# Minibinder substitutions against a DNA alkylation repair protein

The target was a DNA alkylation repair protein from an Acidobacteriota bacterium.

Target sequence: MCFNLFDRTPHAWAKVTQWSSSKDEFVKRTAFALLWSLSVHDKRAGNEPFVQGLVLVERADDDERNFVKKAVNMALRAIGKRNRALNTAAVSVARRLAGSRNATARWVGKDALRETVGRSEETIKRPLTLSAMCCPSQTAPPTP

Starting binder: MSIKEKIERVLDKFFEKLDKNADEDFTKKEIRALAYALEAFNEYIDGGDDAEELLELAEEIYQQ

This is the structural model for those sequences.
Amino acid sequence: MCFNLFDRTPHAWAKVTQWSSSKDEFVKRTAFALLWSLSVHDKRAGNEPFVQGLVLVERADDDERNFVKKAVNMALRAIGKRNRALNTAAVSVARRLAGSRNATARWVGKDALRETVGRSEETIKRPLTLSAMCCPSQTAPPTP
Amino acid sequence: MSIKEKIERVLDKFFEKLDKNADEDFTKKEIRALAYALEAFNEYIDGGDDAEELLELAEEIYQQ
């Protein structure tokens, strides 16, 4: 037997979605443990199911139950390790979580950023002046 | 039987059930065993120290 069963069984992906919304701790942690396993083993899947997985991760970012939050964090990290596009998407989610009001979400996001940034070697450290993040709207008039 | 092969056997049992009937409910016992087996698998791949303990928990549930 080999783990290729994961990439031949679309029912596994359906269960990730179905179980991720459960209030039962074991059901919900199983959803994210499965997402984590698929992220590692399913080398043939395109990016779309993992982009959906990131939606589920973000939806569950405030679950403070130890085994749930660990599975959520590990799934986020595993998705971010698959390729450059998924890394970019996972970093975006992790940054939103790291800025969350919720302490569990902050932990999930900050831990994932530590791992995901180390994975993204193309991001060269550069001195950024500060307040680059401060304005979603440019206060300056349209320049010439 | 290696730890990897034991984990695979437990997981294969659950995927076999999934493949037969996607709508069939898993019992609380089955879901608990599945959670431990998936976590054992993930620890084994990540090089963590807990894979054997998690597999043992899954197998204990399966034997009950």

All structures and binding effects described here were computed, not measured.

## 1. L11I + D12N

L11I + D12N left predicted binding essentially unchanged from the starting design, which remained the reference. In binder helix 1, Leu11 had rested against target Phe3, and Asp12 against target Met1 and Leu5. Ile11 met target Leu5 instead, while Asn12 only grazed target Arg8. Binder Ala22 also lost its backbone hydrogen bond to target Lys15. The interface apparently tolerated this rearrangement.

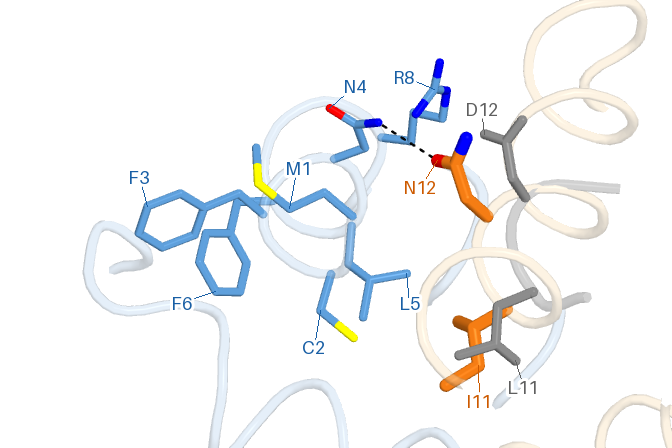
L11I + D12N, with old side chains in gray, new ones in orange and target residues, including Met1, Phe3, Leu5 and Arg8, in blue. Here and below, any dashes link polar atoms that lie close in one sampled model; the discussion ignores those that don't recur across predictions.

## 2. A35S + L38N

With A35S + L38N, predicted binding was greatly reduced. In binder helix 2, Leu38 had sat against target Ala33 and Leu34, while Ala35 lightly brushed target Phe26, Arg29 and Thr30. The mutant could not be placed reliably, so its contacts were unknown. Putting a polar amide against a hydrophobic patch was a plausible cause, although neither substitution was tested alone.

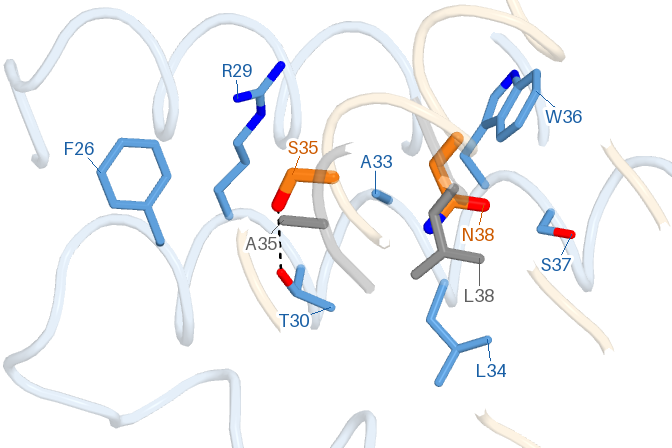
A35S + L38N with target Phe26, Arg29, Thr30, Ala33 and Leu34.

## 3. E8F + L18F

The E8F + L18F mutant showed reduced predicted binding. Binder position 8 moved from target Phe3 to Leu5. Binder Leu18 had touched target His11 and Lys15, with a backbone hydrogen bond to His11, whereas Phe18 lay against target Ala12, Lys15 and Trp19. The binder shifted, and its Ala22 lost the backbone bond to target Lys15, suggesting that the added bulk fitted poorly.

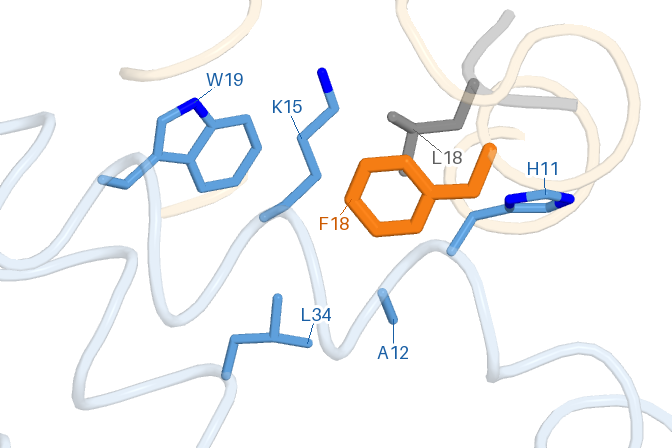
L18F with target His11, Ala12, Lys15 and Trp19.

## 4. R32I + N42S

Predicted binding was about the same after R32I + N42S, and the reference was kept. Binder Ile32 touched target Phe26 as arginine had. Ser42 stayed against target Trp36 but lacked the hydrogen bonds from Asn42 to target Ser37 and the Ala33 backbone. The binder shifted, and its Phe14 reached target Trp19. Either those bonds contributed little or other changes offset their loss.

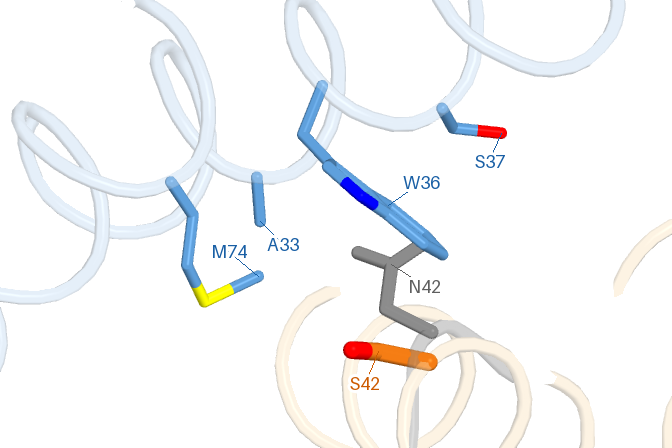
N42S with target Ala33, Trp36, Ser37 and Met74.

## 5. N42M + I45E

N42M + I45E improved predicted binding and became the reference. Binder Met42 exchanged the asparagine's hydrogen bonds for nonpolar contact with target Ala33, Trp36 and Met74, a patch that plausibly suited a flexible hydrophobic side chain. Binder position 45 moved from target His41 to Trp36. Binder Phe41 also gained contact with that tryptophan, while Leu18 lost its backbone bond to target His11. Either substitution could have driven the gain.

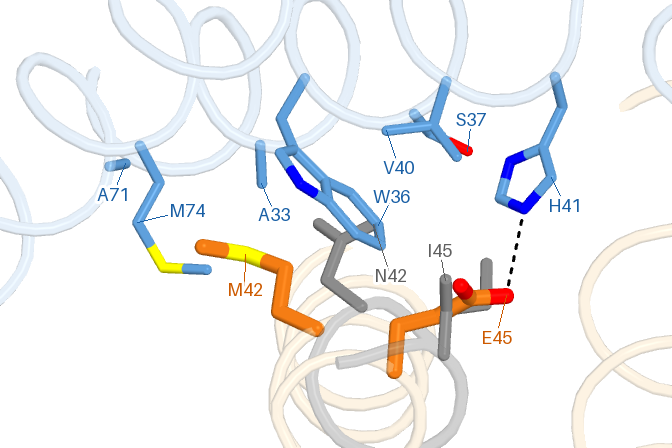
N42M + I45E with target Ala33, Trp36, His41 and Met74.

## 6. L11M + R32Q

Against the new reference, L11M + R32Q reduced predicted binding. Binder Met11 leaned on target Leu5, which Leu11 had only skimmed, and Gln32 preserved the contact with target Phe26. Elsewhere, binder Phe15 left target Phe6 and Leu34 and, along with binder Asp19, met target Arg8. Drawing that ring away from hydrophobic partners may have been the cost.

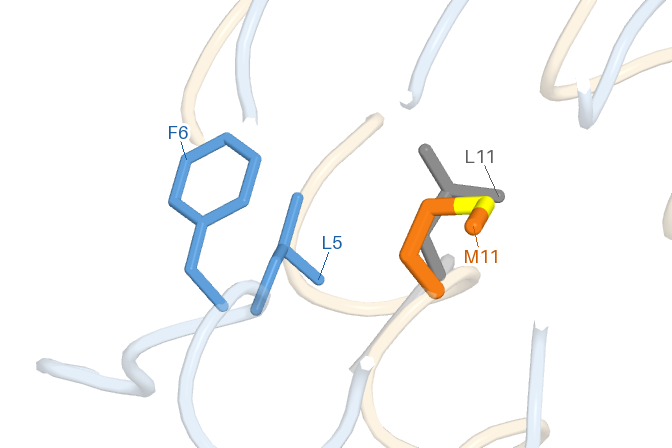
L11M with target Leu5 and Phe6.

## 7. A22E + E39D

Predicted binding was reduced by A22E + E39D. In the binder loop, Ala22 had touched target His11, but Glu22 found no lasting partner. Binder Asp39 retained the salt bridge that Glu39 had made with target Arg29. The lost loop contact was the more visible explanation, though the shorter acid might also have bridged less well.

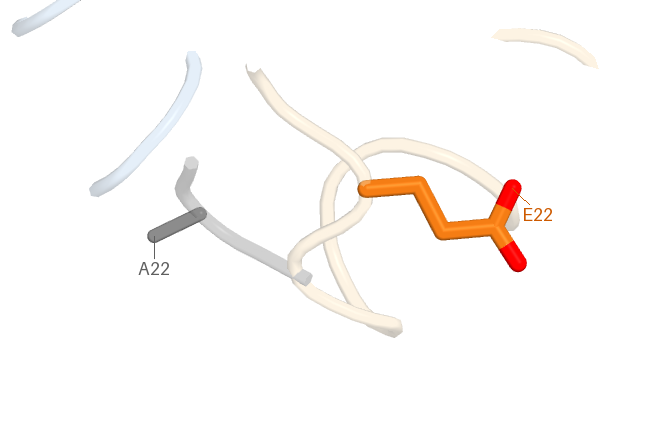
A22E with the old binder overlaid on the new pose and no target residue near enough to draw.

## 8. F41Q + E53Y

F41Q + E53Y gave improved predicted binding, and both substitutions were carried forward. Binder Gln41 kept the phenylalanine's contacts with target Trp36 and His41 and added a hydrogen bond to target Ser37, so an amide seemed to suit this partly polar site. Binder Asp12 lost contact with target Leu5. Position 53, in binder helix 3, had no stable target contact before or after, but an indirect contribution remained possible.

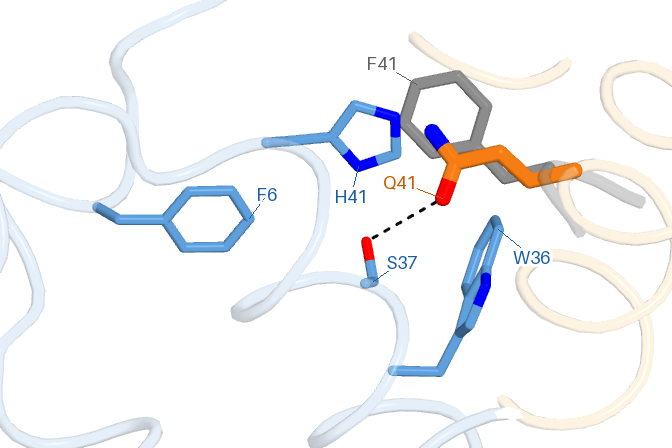
F41Q with target Phe6, Trp36, Ser37 and His41.

## 9. F15Y + K28L + L34E

For F15Y + K28L + L34E, predicted binding was sharply reduced. Binder Phe15 had contacted target Leu5, Phe6, Thr9 and Ala12, whereas Tyr15 met target Leu34 and hydrogen-bonded to Ser37. K28L removed a salt bridge to target Asp24. Binder Leu34 had covered target Trp19 and Thr30, but Glu34 scarcely reached the threonine. Binder Glu8, Glu24 and Ala35 lost contacts too, so the damage was probably cumulative.

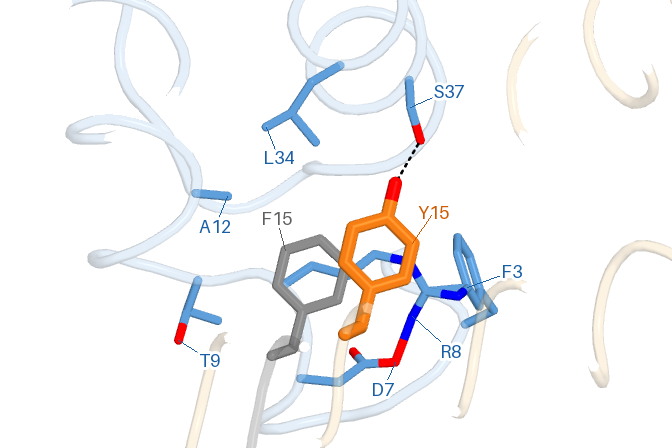
F15Y with target Thr9, Ala12, Leu34 and Ser37.

## 10. N21G + A35Y

N21G + A35Y reduced predicted binding. Binder Gly21 brushed target Lys15, where Asn21 had made no persistent contact. Tyr35 extended beyond the alanine's partner, target Phe26, to Arg29, Thr30 and Ala33. Although binder Glu45 gained target His41, binder Glu8, Ala22 and Glu24 lost their respective contacts with target Phe3, His11 and Lys15. The larger ring may have gained local contact at the expense of the wider fit.

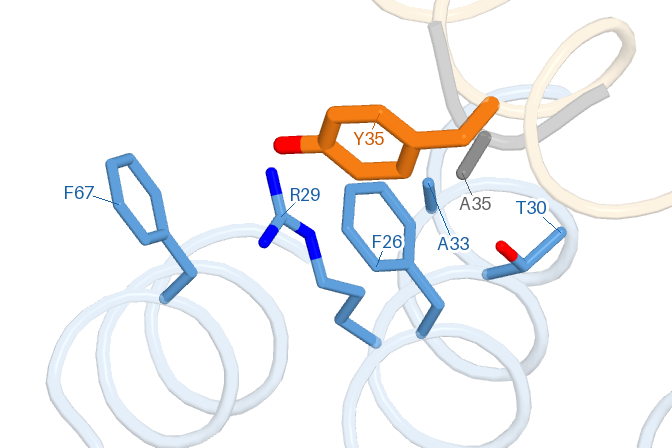
A35Y with target Phe26, Arg29, Thr30 and Ala33.

## 11. E8I + F26V

After E8I + F26V, predicted binding was reduced. Binder Ile8 gave up the glutamate's contact with target Phe3. In the binder loop, Phe26 had spanned target Lys15 and Trp19, while Val26 reached only the tryptophan. Both replacements may simply have been too short.

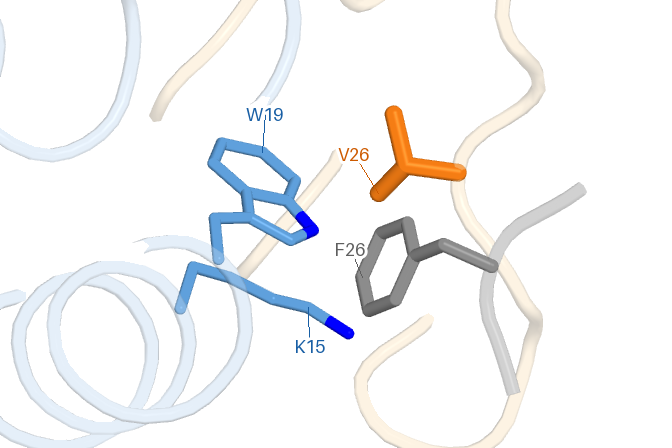
F26V with target Lys15 and Trp19.

## 12. R32A + E43D

The R32A + E43D mutant had reduced predicted binding. Binder position 32 still touched target Phe26, even as alanine. Asp43, however, lost the salt bridge from Glu43 to target Lys70. Aspartate has the same charge but is a methylene shorter, which suggested that reach mattered here.

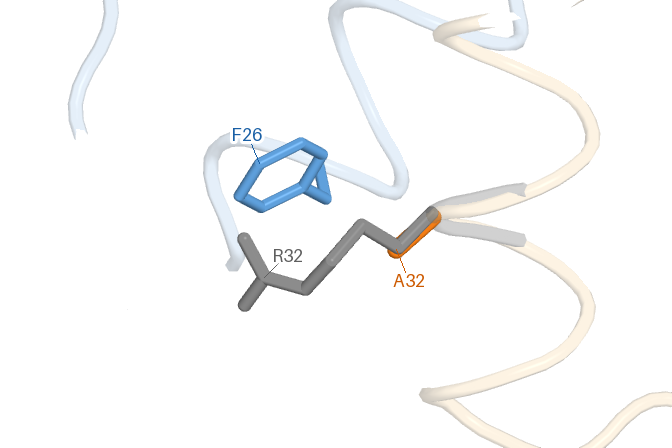
R32A beside target Phe26, with the old binder overlaid on the new pose.

## 13. E16R + K28L + L38K

E16R + K28L + L38K greatly reduced predicted binding. Binder position 16 had no lasting target contact in either form, and Leu28 could not keep the salt bridge to target Asp24. Binder Leu38 had lain against target Ala33 and Leu34. Lys38 contacted target Phe6, Leu34 and Ser37, hydrogen-bonding to the serine while binder Gln41 lost its own bond there. A charge on this largely nonpolar patch probably compounded the missing salt bridge.

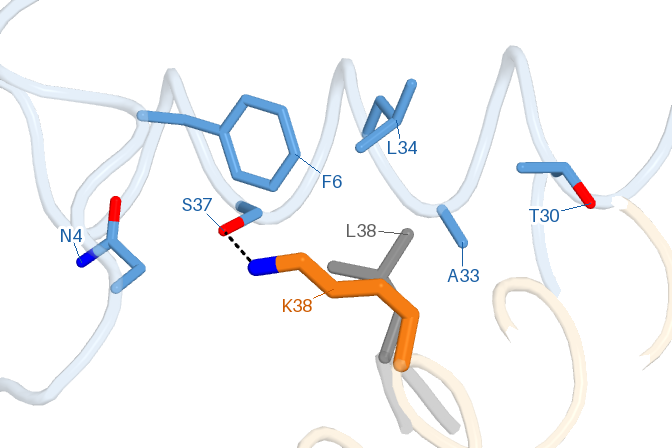
L38K with target Phe6, Ala33, Leu34 and Ser37.

## 14. R32L + E39R

Predicted binding was strongly reduced with R32L + E39R. Binder Leu32 maintained contact with target Phe26, but Arg39 put a positive charge beside target Arg29, replacing a salt bridge with likely repulsion. The bridge from binder Glu43 to target Lys70 also disappeared, as did contacts from binder Glu8 and Tyr36. The charge reversal was the likelier cause.

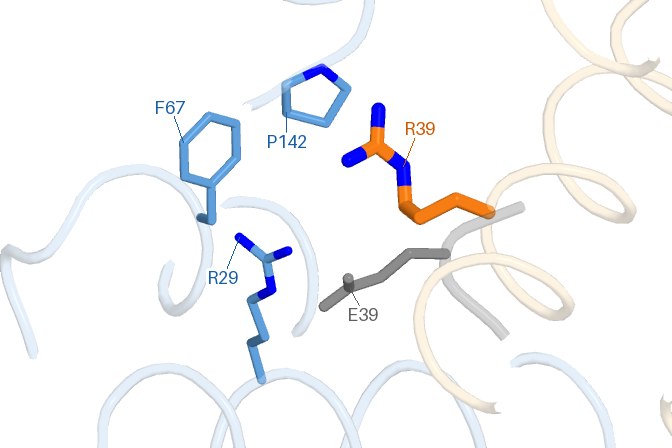
E39R with target Arg29, Phe67 and Pro142.

## 15. N21G + L34F + D50Y

With N21G + L34F + D50Y, predicted binding was improved, making this mutant the reference. Binder Phe34 kept the leucine's contacts with target Trp19 and Thr30 and also reached target Leu34, plausibly filling the hydrophobic site better. Binder Gly21 grazed target His11, to which binder Ala22 gained a backbone hydrogen bond. Binder loop position 50 still had no consistent target partner. The individual contributions could not be separated.

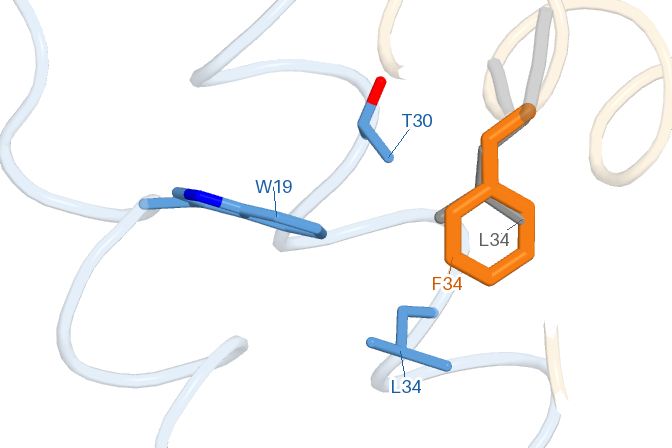
L34F with target Trp19, Thr30 and Leu34.

## 16. I7M + F15H + E24D

I7M + F15H + E24D led to reduced predicted binding. Binder position 7 made no stable target contact either way. Binder Phe15 had rested on target Leu5 and Leu34, whereas the more polar His15 met target Phe3 and Arg8. Binder positions 22 and 24 lost their backbone bonds to target His11 and Lys15, respectively. A new salt bridge from binder Asp25 to target Lys15 apparently did not compensate.

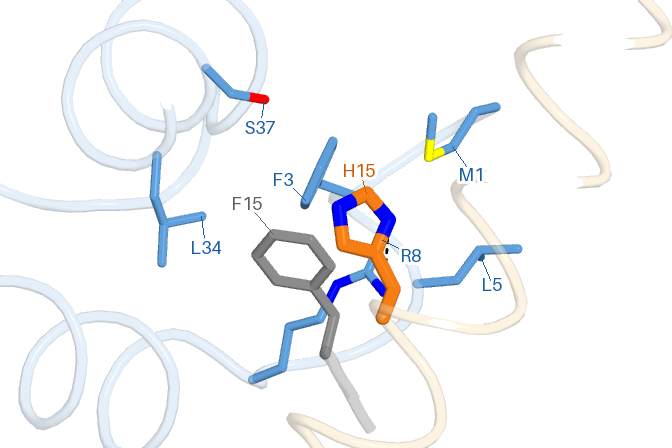
F15H with target Phe3, Leu5, Arg8 and Leu34.

## Final design

Mutant 15 was the best overall, carrying N21G + L34F + F41Q + N42M + I45E + D50Y + E53Y. Its predicted binding was greatly improved over the start, and its interface was modelled with confidence.

Final binder: MSIKEKIERVLDKFFEKLDKGADEDFTKKEIRAFAYALEAQMEYEDGGDYAEYLLELAEEIYQQ

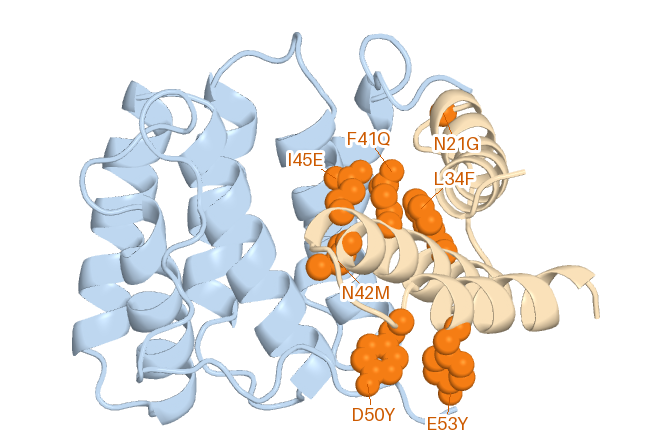
The final complex, with the target in pale blue, the binder in pale orange and side chains that differ from the start as orange spheres.

## What the predictions favored

Because substitutions came in groups, these preferences are inferences. The predictions favored a hydrophobic face on binder helix 2: Ile31 and Phe34 against target Trp19 and Thr30, Leu38 against target Ala33 and Leu34, and Met42 against target Ala33, Trp36 and Met74. Binder Phe15 and Phe26 added aromatic contact from helix 1 and the loop.

Around that face, they favored matched polar groups. Binder Lys28, Glu39 and Glu43 paired with target Asp24, Arg29 and Lys70, respectively. Binder Gln41 and Glu45 hydrogen-bonded to target Ser37 and His41, and the loop backbone to target His11 and Lys15.

On the binder, the predictions argued against polar or charged residues at 34 and 38, more polar rings at 15, added bulk at 18 and 35, hydrophobic replacements for Glu8 or Lys28, shorter side chains at 26 and 43, and a positive charge at 39.